Our target is an HPt domain-containing protein from Flavobacteriaceae.

Here is its sequence: MNLSENSNLSNNKLYNLDVIDKMCRGNKEQIIKMVEVFIDQISEAILEMEAAYSENDIVKFKKITHKIKPTLTYYGTSTLEKKLVLTENLVSKEIPSDELKLEISNLKSISKEVINEMKNDFKITNI

And here is the starting nanobody, numbered sequentially along the chain: EVQLVESGGGLVQAGGSLRLSCVASGITKDDPNMAWYRQPPGNERDWVATIFFDTKIYADSVKGRFTVSRDNAKNTLYLQMNSLEPEDTATYYCWDADYDIWGQGTLVTVSS

Modelled complex:
């Protein structure tokens, strides 16, 4: 019996709450509240990034991405975090606006998938 | 070595207020994730409030009465407790999530 395939088992979840669970010490009330915090923060960040893009405000855009990036790490949203880093790099390199617009749209789409998965898993209906 | 020291506990009448402090030493900068817990006599330790970066969340039992805050210049976490009730009687602990360390606790007794 070998363990290699279990160590490589892909996780189908778009998030991982192991760190949050430890932070909450298993308290279910706190965990649900922390999930709601994530949903609110990511939703707000996407709206603010879209606004910063529309205003061609690179400084504001970078401030938003820097603010939310640690949160993506804490919630184990590695796919979303990788997309955020890609988007951030495009802004820093002054990539043509069509490519950045596409990446912001992709980021928004992945964010919605994460949020929907969390809402379904935690039965959140009030946001 | 990182240490947390709570203070500000004591005896207070119902309806009164107390401000707890948690001074952190050995931490080199802002710690984004700290919390207050409490252990009522004969009961398990319960979550009270968390500060997570700029976000503050509270247990339903204390929401609207308690406020968590942080002074980064003093490496101090605060818990302002207003409208205290006898059910708030407990030993209050400060906890740092990133270091996974507790303070020694400070006793709050609320008499009716």
């Amino acid at each position: 019996m070998n363990l290699s395939e279990n160590s490589n088992l892909s996780n189908n979840k778009l998030y991982n709450l192991d760190v949050i669970d430890k932070m909450c010490r298993g308290n279910k009330e706190q965990i649900i509240k922390m999930v709601e915090v994530f949903i609110d923060q990511i939703s707000e960040a996407i709206l603010e990034m879209e606004a910063a893009y529309s205003e061609n405000d690179i400084v504001k855009f970078k401030k938003i991405t820097h603010k939310i990036k640690p949160t993506l790490t804490y919630y184990g949203t590695s796919t979303l975090e990788k997309k955020l880093v890609l988007t951030e790099n495009l802004v820093s390199k002054e990539i043509p606006s069509d490519e950045l617009k596409l990446e912001i749209s992709n980021l928004k789409s992945i964010s919605k998938e994460v949020i929907n998965e969390m809402k379904n898993d935690f039965k959140i209906t009030n946001i | 070595e990182v240490q947390l020291v709570e203070s500000g506990g004591g005896l207070v009448q119902a309806g009164g207020s107390l401000r707890l402090s948690c001074v952190a030493s050995g931490i080199t900068k802002d710690d984004p994730n700290m919390a207050w817990y409490r252990q009522p006599p004969g009961n398990e330790r319960d979550w009270v409030a968390t500060i997570f970066f700029d976000t503050k969340i509270y247990a339903d039992s204390v929401k609207g009465r308690f406020t968590v805050s942080r002074d980064n210049a003093k490496n101090t976490l605060y818990l302002q407790m207003n409208s205290l009730e006898p059910e708030d009687t407990a030993t209050y602990y400060c906890w740092d999530a990133d270091y996974d360390i507790w303070g020694q606790g400070t006793l709050v007794t609320v008499s009716s």

Every structure and outcome we discuss is a model's prediction, plausible but never checked by measurement.

We begin with N33S plus D100E, and predicted affinity improves over the starting design. In CDR1, Asn33 rests against the target's Met23 and hydrogen-bonds to its Tyr74. Serine only grazes Met23, and the binder's Pro32 settles against Tyr74, while its Trp95 leaves Met23. In CDR3, Asp100 forms a salt bridge with target Arg25, whereas the longer glutamate pairs with target Lys22. We carry both mutations forward as the current lead.

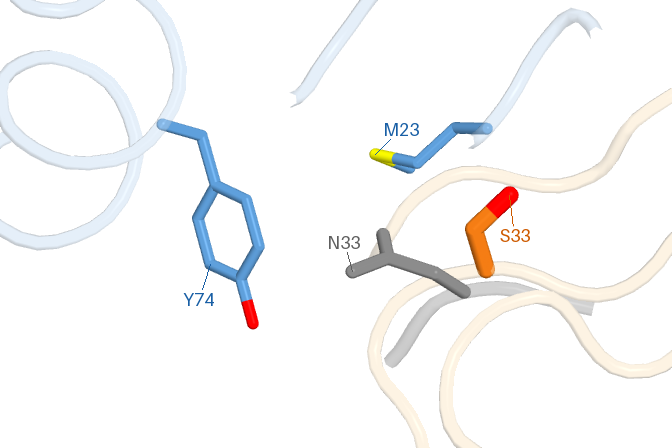
N33S beside target Met23 and Tyr74, with the old side chain gray, the new one orange and target residues blue. Dashes in these pictures mark polar contacts in a single prediction; only those that persist from model to model count as bonds in the text.

Taken alone, the D54E mutant may well bind as tightly as the current lead, according to the model. Neither acid makes lasting contact from this CDR2 position, so we keep Asp54.

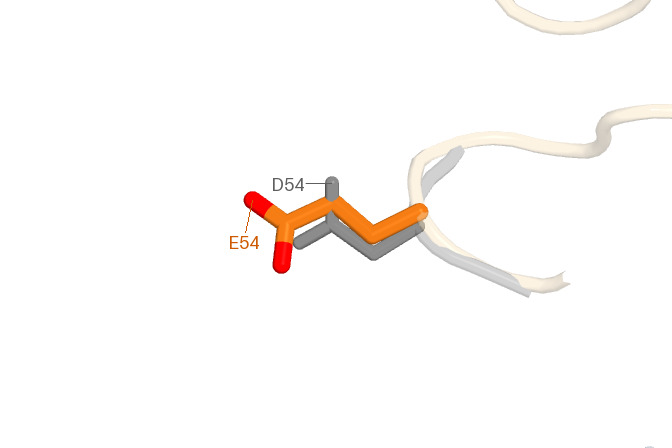
D54E, with no target residue near enough to draw.

Against the target, the T55Y, W95F, E100N mutant is predicted to perform on par with the current lead. In CDR2, Tyr55 keeps threonine's contact with target Val37, lies against Gln41, and hydrogen-bonds to Thr71 instead of Gln41. In CDR3, Phe95 sits against target Arg25 as tryptophan does, while Asn100 gives up the Lys22 salt bridge. Gains and losses may cancel, and we adopt none of these mutations.

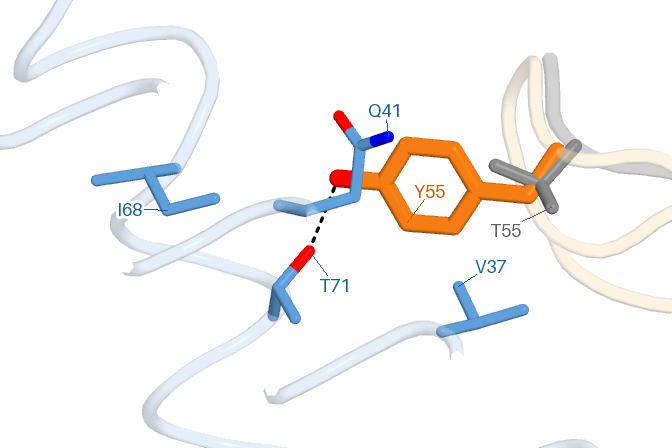
T55Y among target Val37, Gln41, Ile68 and Thr71.

Versus the current lead, the S33G, F52L, E100L mutant is expected to bind worse. Phe52, in CDR2, nestles among the target's Met23, Met34, Tyr74 and Tyr75, and leucine fails to reach Tyr75. Leu100 loses the salt bridge, and Gly33, like serine, only skims Met23. The binder's Asp98 gains a hydrogen bond to Tyr74, apparently too little to compensate. We cannot divide the blame from this mutant alone.

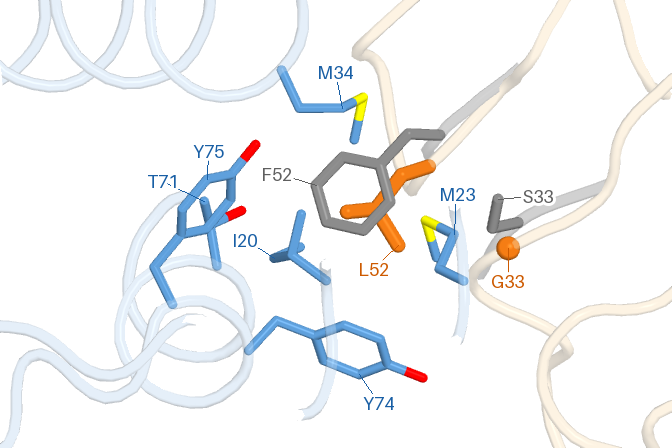
F52L and S33G near target Met23, Met34, Tyr74 and Tyr75.

A59K is neutral for predicted binding. This CDR2 alanine hardly meets the target's Glu29, whereas lysine forms a salt bridge with it. Perhaps the cost of shedding water and immobilizing a flexible side chain offsets the attraction. Ala59 stays.

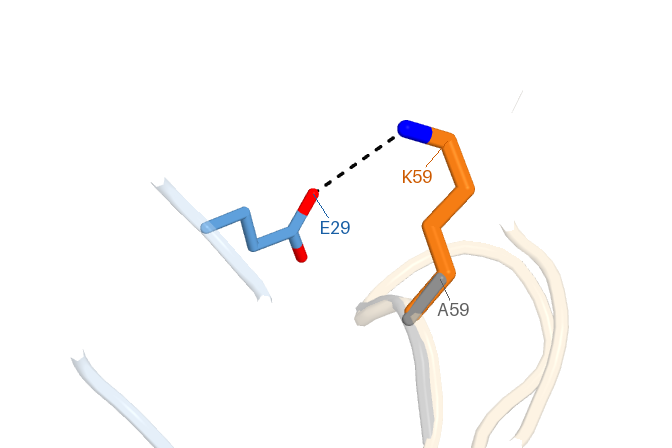
A59K next to target Glu29.

With S33T and F53V, computed affinity falls below that of the current lead. Thr33 brushes target Met23 much as serine does. Phe53, in CDR2, lies against the target's Pro70 and Tyr74, and valine holds neither. The binder's Pro32 also loses Tyr74, and its Phe52 loses target Tyr75. The missing ring is the likelier cause, although the mutations are not separated.

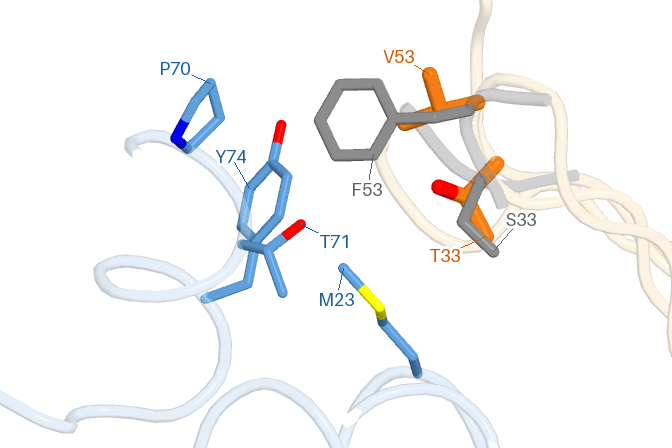
F53V and S33T with target Met23, Pro70, Thr71 and Tyr74.

On its own, W95Y may well match the current lead in modelled affinity. Tyrosine leans on target Arg25 just as tryptophan does, suggesting that ring type matters little here. The binder's framework Asp46 picks up a hydrogen bond to target Asn27 without evident benefit, and we keep tryptophan.

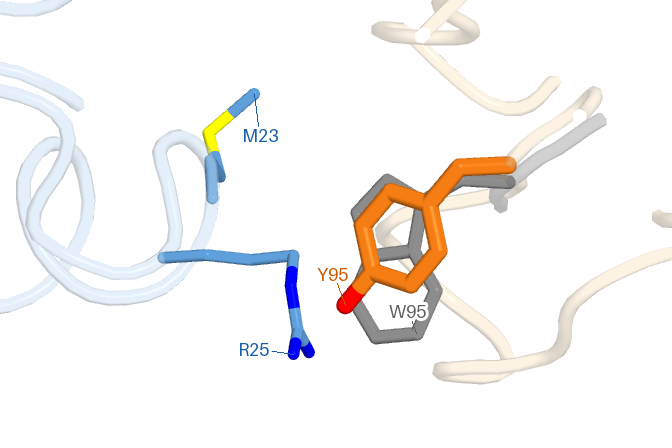
W95Y beside target Met23 and Arg25.

The S33N mutant performs on par with the current lead in the prediction. Restoring asparagine recovers the packing against target Met23 and the hydrogen bond to Tyr74, while the binder's Pro32 loses that tyrosine. Framework Asp46 and Trp47 also meet target Asn27. Notice that this mutant differs from the start only by D100E, so that mutation probably explains our first gain. We stay with Ser33.

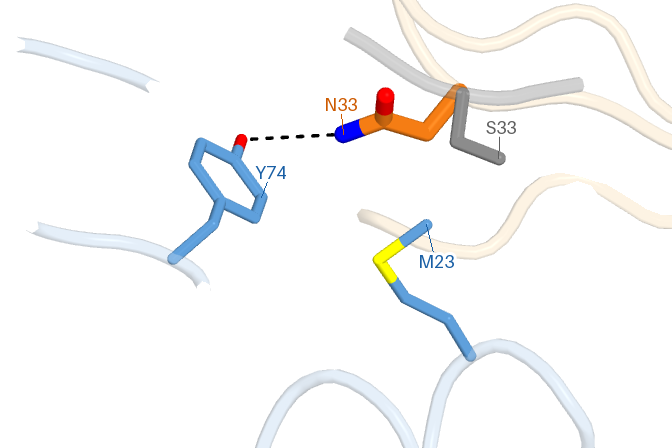
S33N beside target Met23 and Tyr74.

Compared with the current lead, F52V is predicted to bind worse. Valine still touches the target's Met23, Met34 and Tyr74 but, like leucine, misses Tyr75. This time the mutation stands alone, and we can infer that this patch of methionines and tyrosines prefers a broad aromatic ring to a small branched side chain.

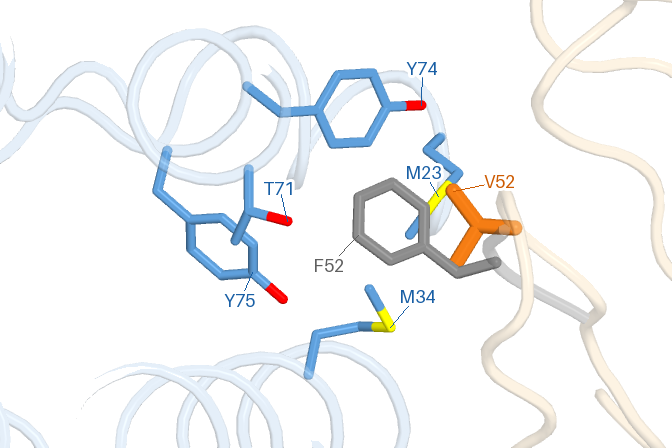
F52V among target Met23, Met34, Thr71, Tyr74 and Tyr75.

S33G with E100T is unfavorable for modelled binding. Gly33 has no lasting contact, and Thr100 merely brushes target Lys22, though the binder's Trp47 gains a hydrogen bond to target Gln30. Losing the salt bridge may hurt, but the mutant containing E100N tolerates that loss, so a glycine loosening CDR1 is also a candidate.

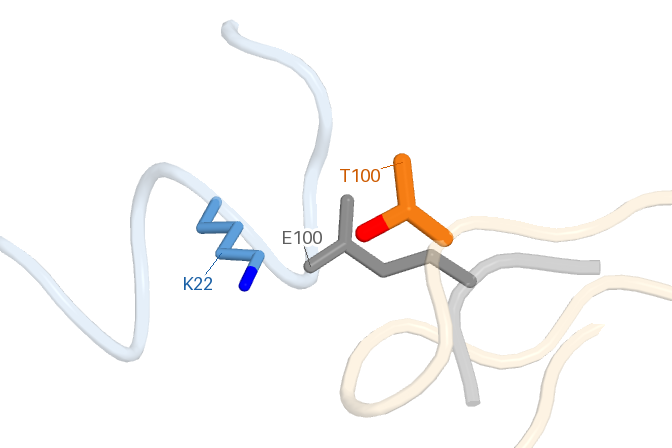
E100T next to target Lys22.

With T50S, F53N and I57E, predicted affinity drops far below that of the current lead. These CDR2 positions all engage the target in the lead: Thr50 hydrogen-bonds to its Gln30, Phe53 covers its Pro70 and Tyr74, and Ile57 lies against its Lys33 and Met34. The mutant cannot be placed reliably, so we have no new contacts to read. Putting polar groups against largely nonpolar surface is a plausible cause.

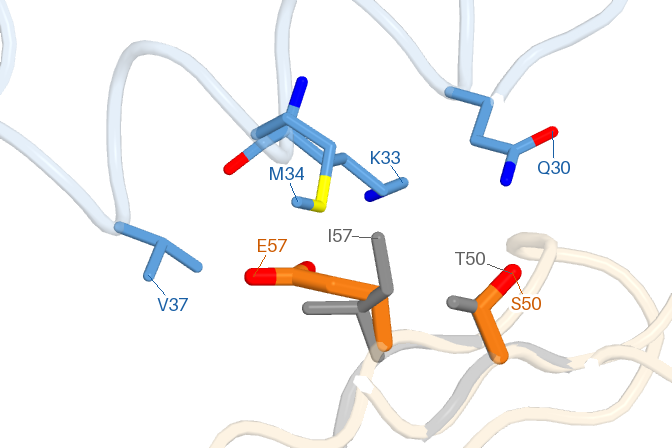
I57E and T50S laid onto the earlier design's pose, near target Gln30, Lys33, Met34 and Val37.

Taken alone, the W95D mutant may well bind more tightly than the current lead, the model suggests. Where tryptophan simply rests against target Arg25, aspartate forms a salt bridge. The backbone of the binder's Ile101 now hydrogen-bonds to that arginine too, and its Asp46 and Trp47 engage target Asn27. Arg25 lost its acidic partner in our first mutant, and supplying another seems to suit it better than offering a ring. This becomes the current lead.

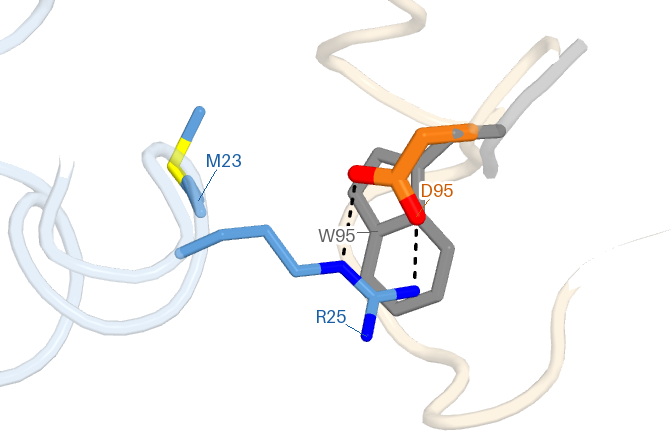
W95D beside target Met23 and Arg25.

Against the target, D98E is expected to perform as well as the current lead. Neither side chain holds a stable contact from this spot in CDR3, so the extra length seems to offer nothing. Asp98 remains.

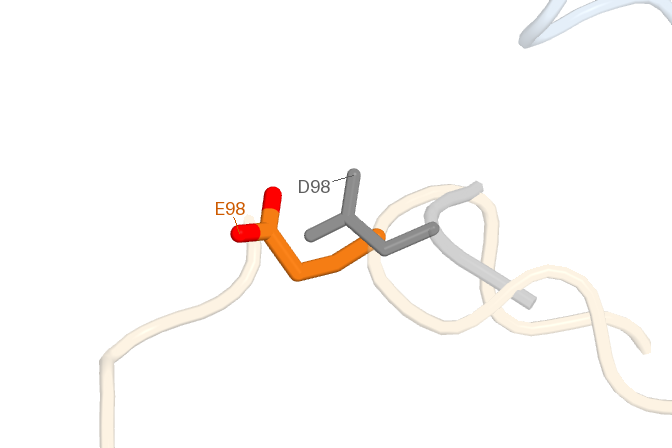
D98E, with no target residue within drawing range.

Versus the current lead, K29L binds equally well in the model. Neither lysine nor leucine engages the target from this CDR1 position. The backbone hydrogen bond from binder Ile101 to target Arg25 disappears at no apparent cost. We keep the lysine.

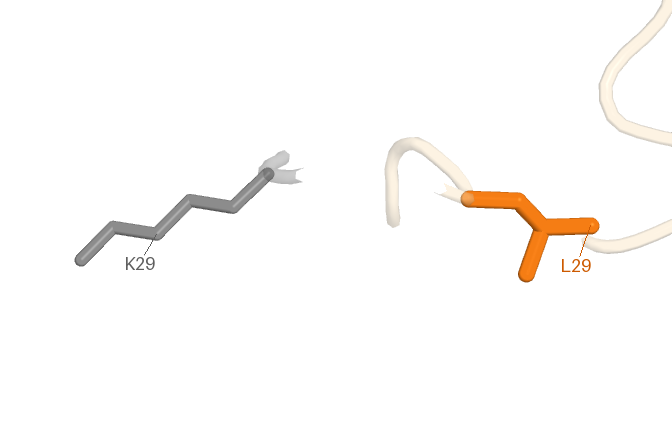
K29L, with the old binder laid onto the new pose and no target residue close enough to show.

I101A is neutral for computed binding. Isoleucine's backbone hydrogen bond to target Arg25 gives way to a glancing contact, again suggesting that this CDR3 bond is dispensable. Ile101 stays.

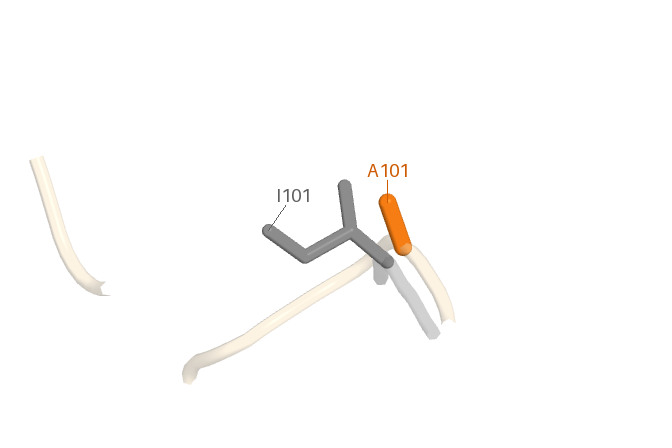
I101A, with no target residue near enough to include.

With Y58L, the current lead's predicted affinity is retained. Either CDR2 side chain only grazes the target's Lys33, so the ring probably contributes little. We leave this mutation behind.

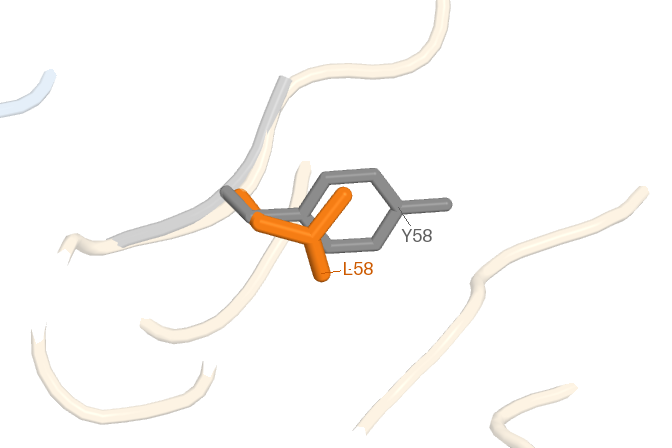
Y58L, with no target residue close enough to draw.

By itself, T55V may well bind as tightly as the current lead, going by the prediction. Valine has threonine's shape without the hydroxyl, so it keeps the packing against target Val37 and loses the hydrogen bond to Gln41. That bond appears optional, but we retain Thr55.

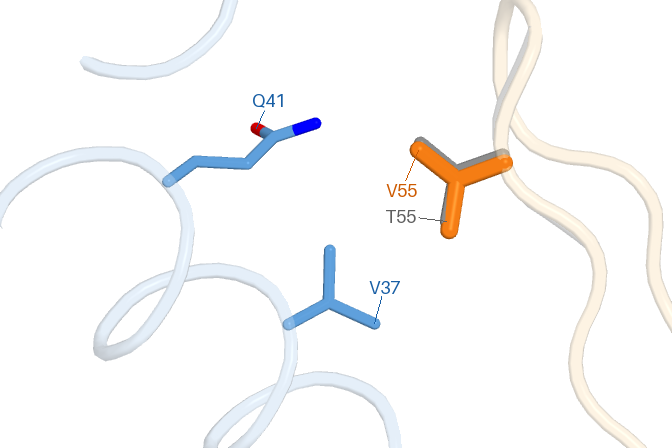
T55V beside target Val37 and Gln41.

Against the target, the S33K, F52Y, Y58I mutant is predicted to perform better than the current lead. Where serine scarcely reaches, the binder's new Lys33 lies along target Met23 and hydrogen-bonds to its backbone and to target Gln30. Tyr52 keeps the target's Met34 and Tyr74, gives up Met23 and Tyr75, and hydrogen-bonds to Thr71, so touching Tyr75 is evidently not essential. Ile58 stays as marginal as tyrosine. The new contacts point to positions 33 and 52, but no mutation is isolated, and all three enter the current lead.

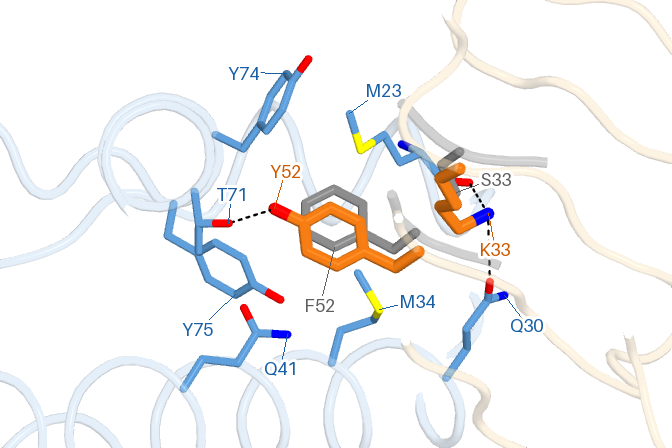
F52Y and S33K among target Met23, Gln30, Met34, Thr71 and Tyr74.

Versus the current lead, Y52V with T55Y is expected to bind far worse. Val52 keeps only target Met34, losing Tyr74 and the hydrogen bond to Thr71. Tyr55 lies against target Val37 and Gln41 without threonine's hydrogen bond. Since valine at position 52 also hurts on its own, it is the main suspect, and we take neither mutation.

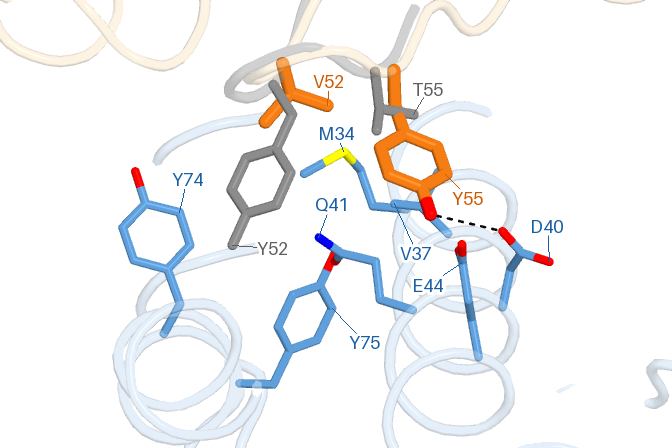
Y52V and T55Y near target Met34, Val37, Gln41 and Tyr74.

Our best design therefore carries N33K, F52Y, Y58I, W95D and D100E, and it is predicted to bind far better than the start.

Here is its sequence: EVQLVESGGGLVQAGGSLRLSCVASGITKDDPKMAWYRQPPGNERDWVATIYFDTKIIADSVKGRFTVSRDNAKNTLYLQMNSLEPEDTATYYCDDADYEIWGQGTLVTVSS

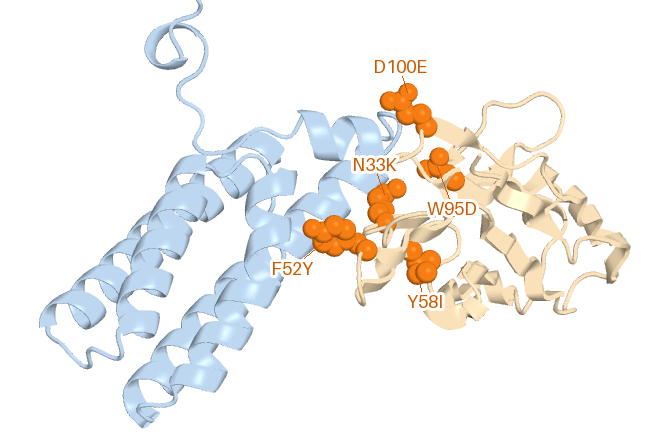
The final complex, with the target pale blue, the binder pale orange and side chains that differ from the start as orange spheres.

So what does this target want from a binder? The predictions favor aromatic rings at binder positions 52 and 53, against the target's Met34 and Tyr74. They favor acids in CDR3, with Asp95 facing target Arg25 and Glu100 facing target Lys22. They also favor a long hydrogen-bond donor, lysine, at binder position 33, at least in company with Tyr52 and Ile58.

Around these, the best design retains Thr50 against target Gln30, Ile57 against target Lys33 and Met34, and a side chain at 55 that covers target Val37, where threonine and valine both serve. The framework takes part through Tyr37, Asp46, Trp47, Asp60 and Trp102, although no mutant tests them.

The predictions argue against aliphatic replacements for the ring at 52. Less certainly, because the mutations come in groups, they argue against removing the ring at 53, placing glycine at 33, or making the nonpolar face of CDR2 polar. The single mutations at binder positions 29, 54, 58, 59, 98 and 101 make little predicted difference, even when one adds a salt bridge.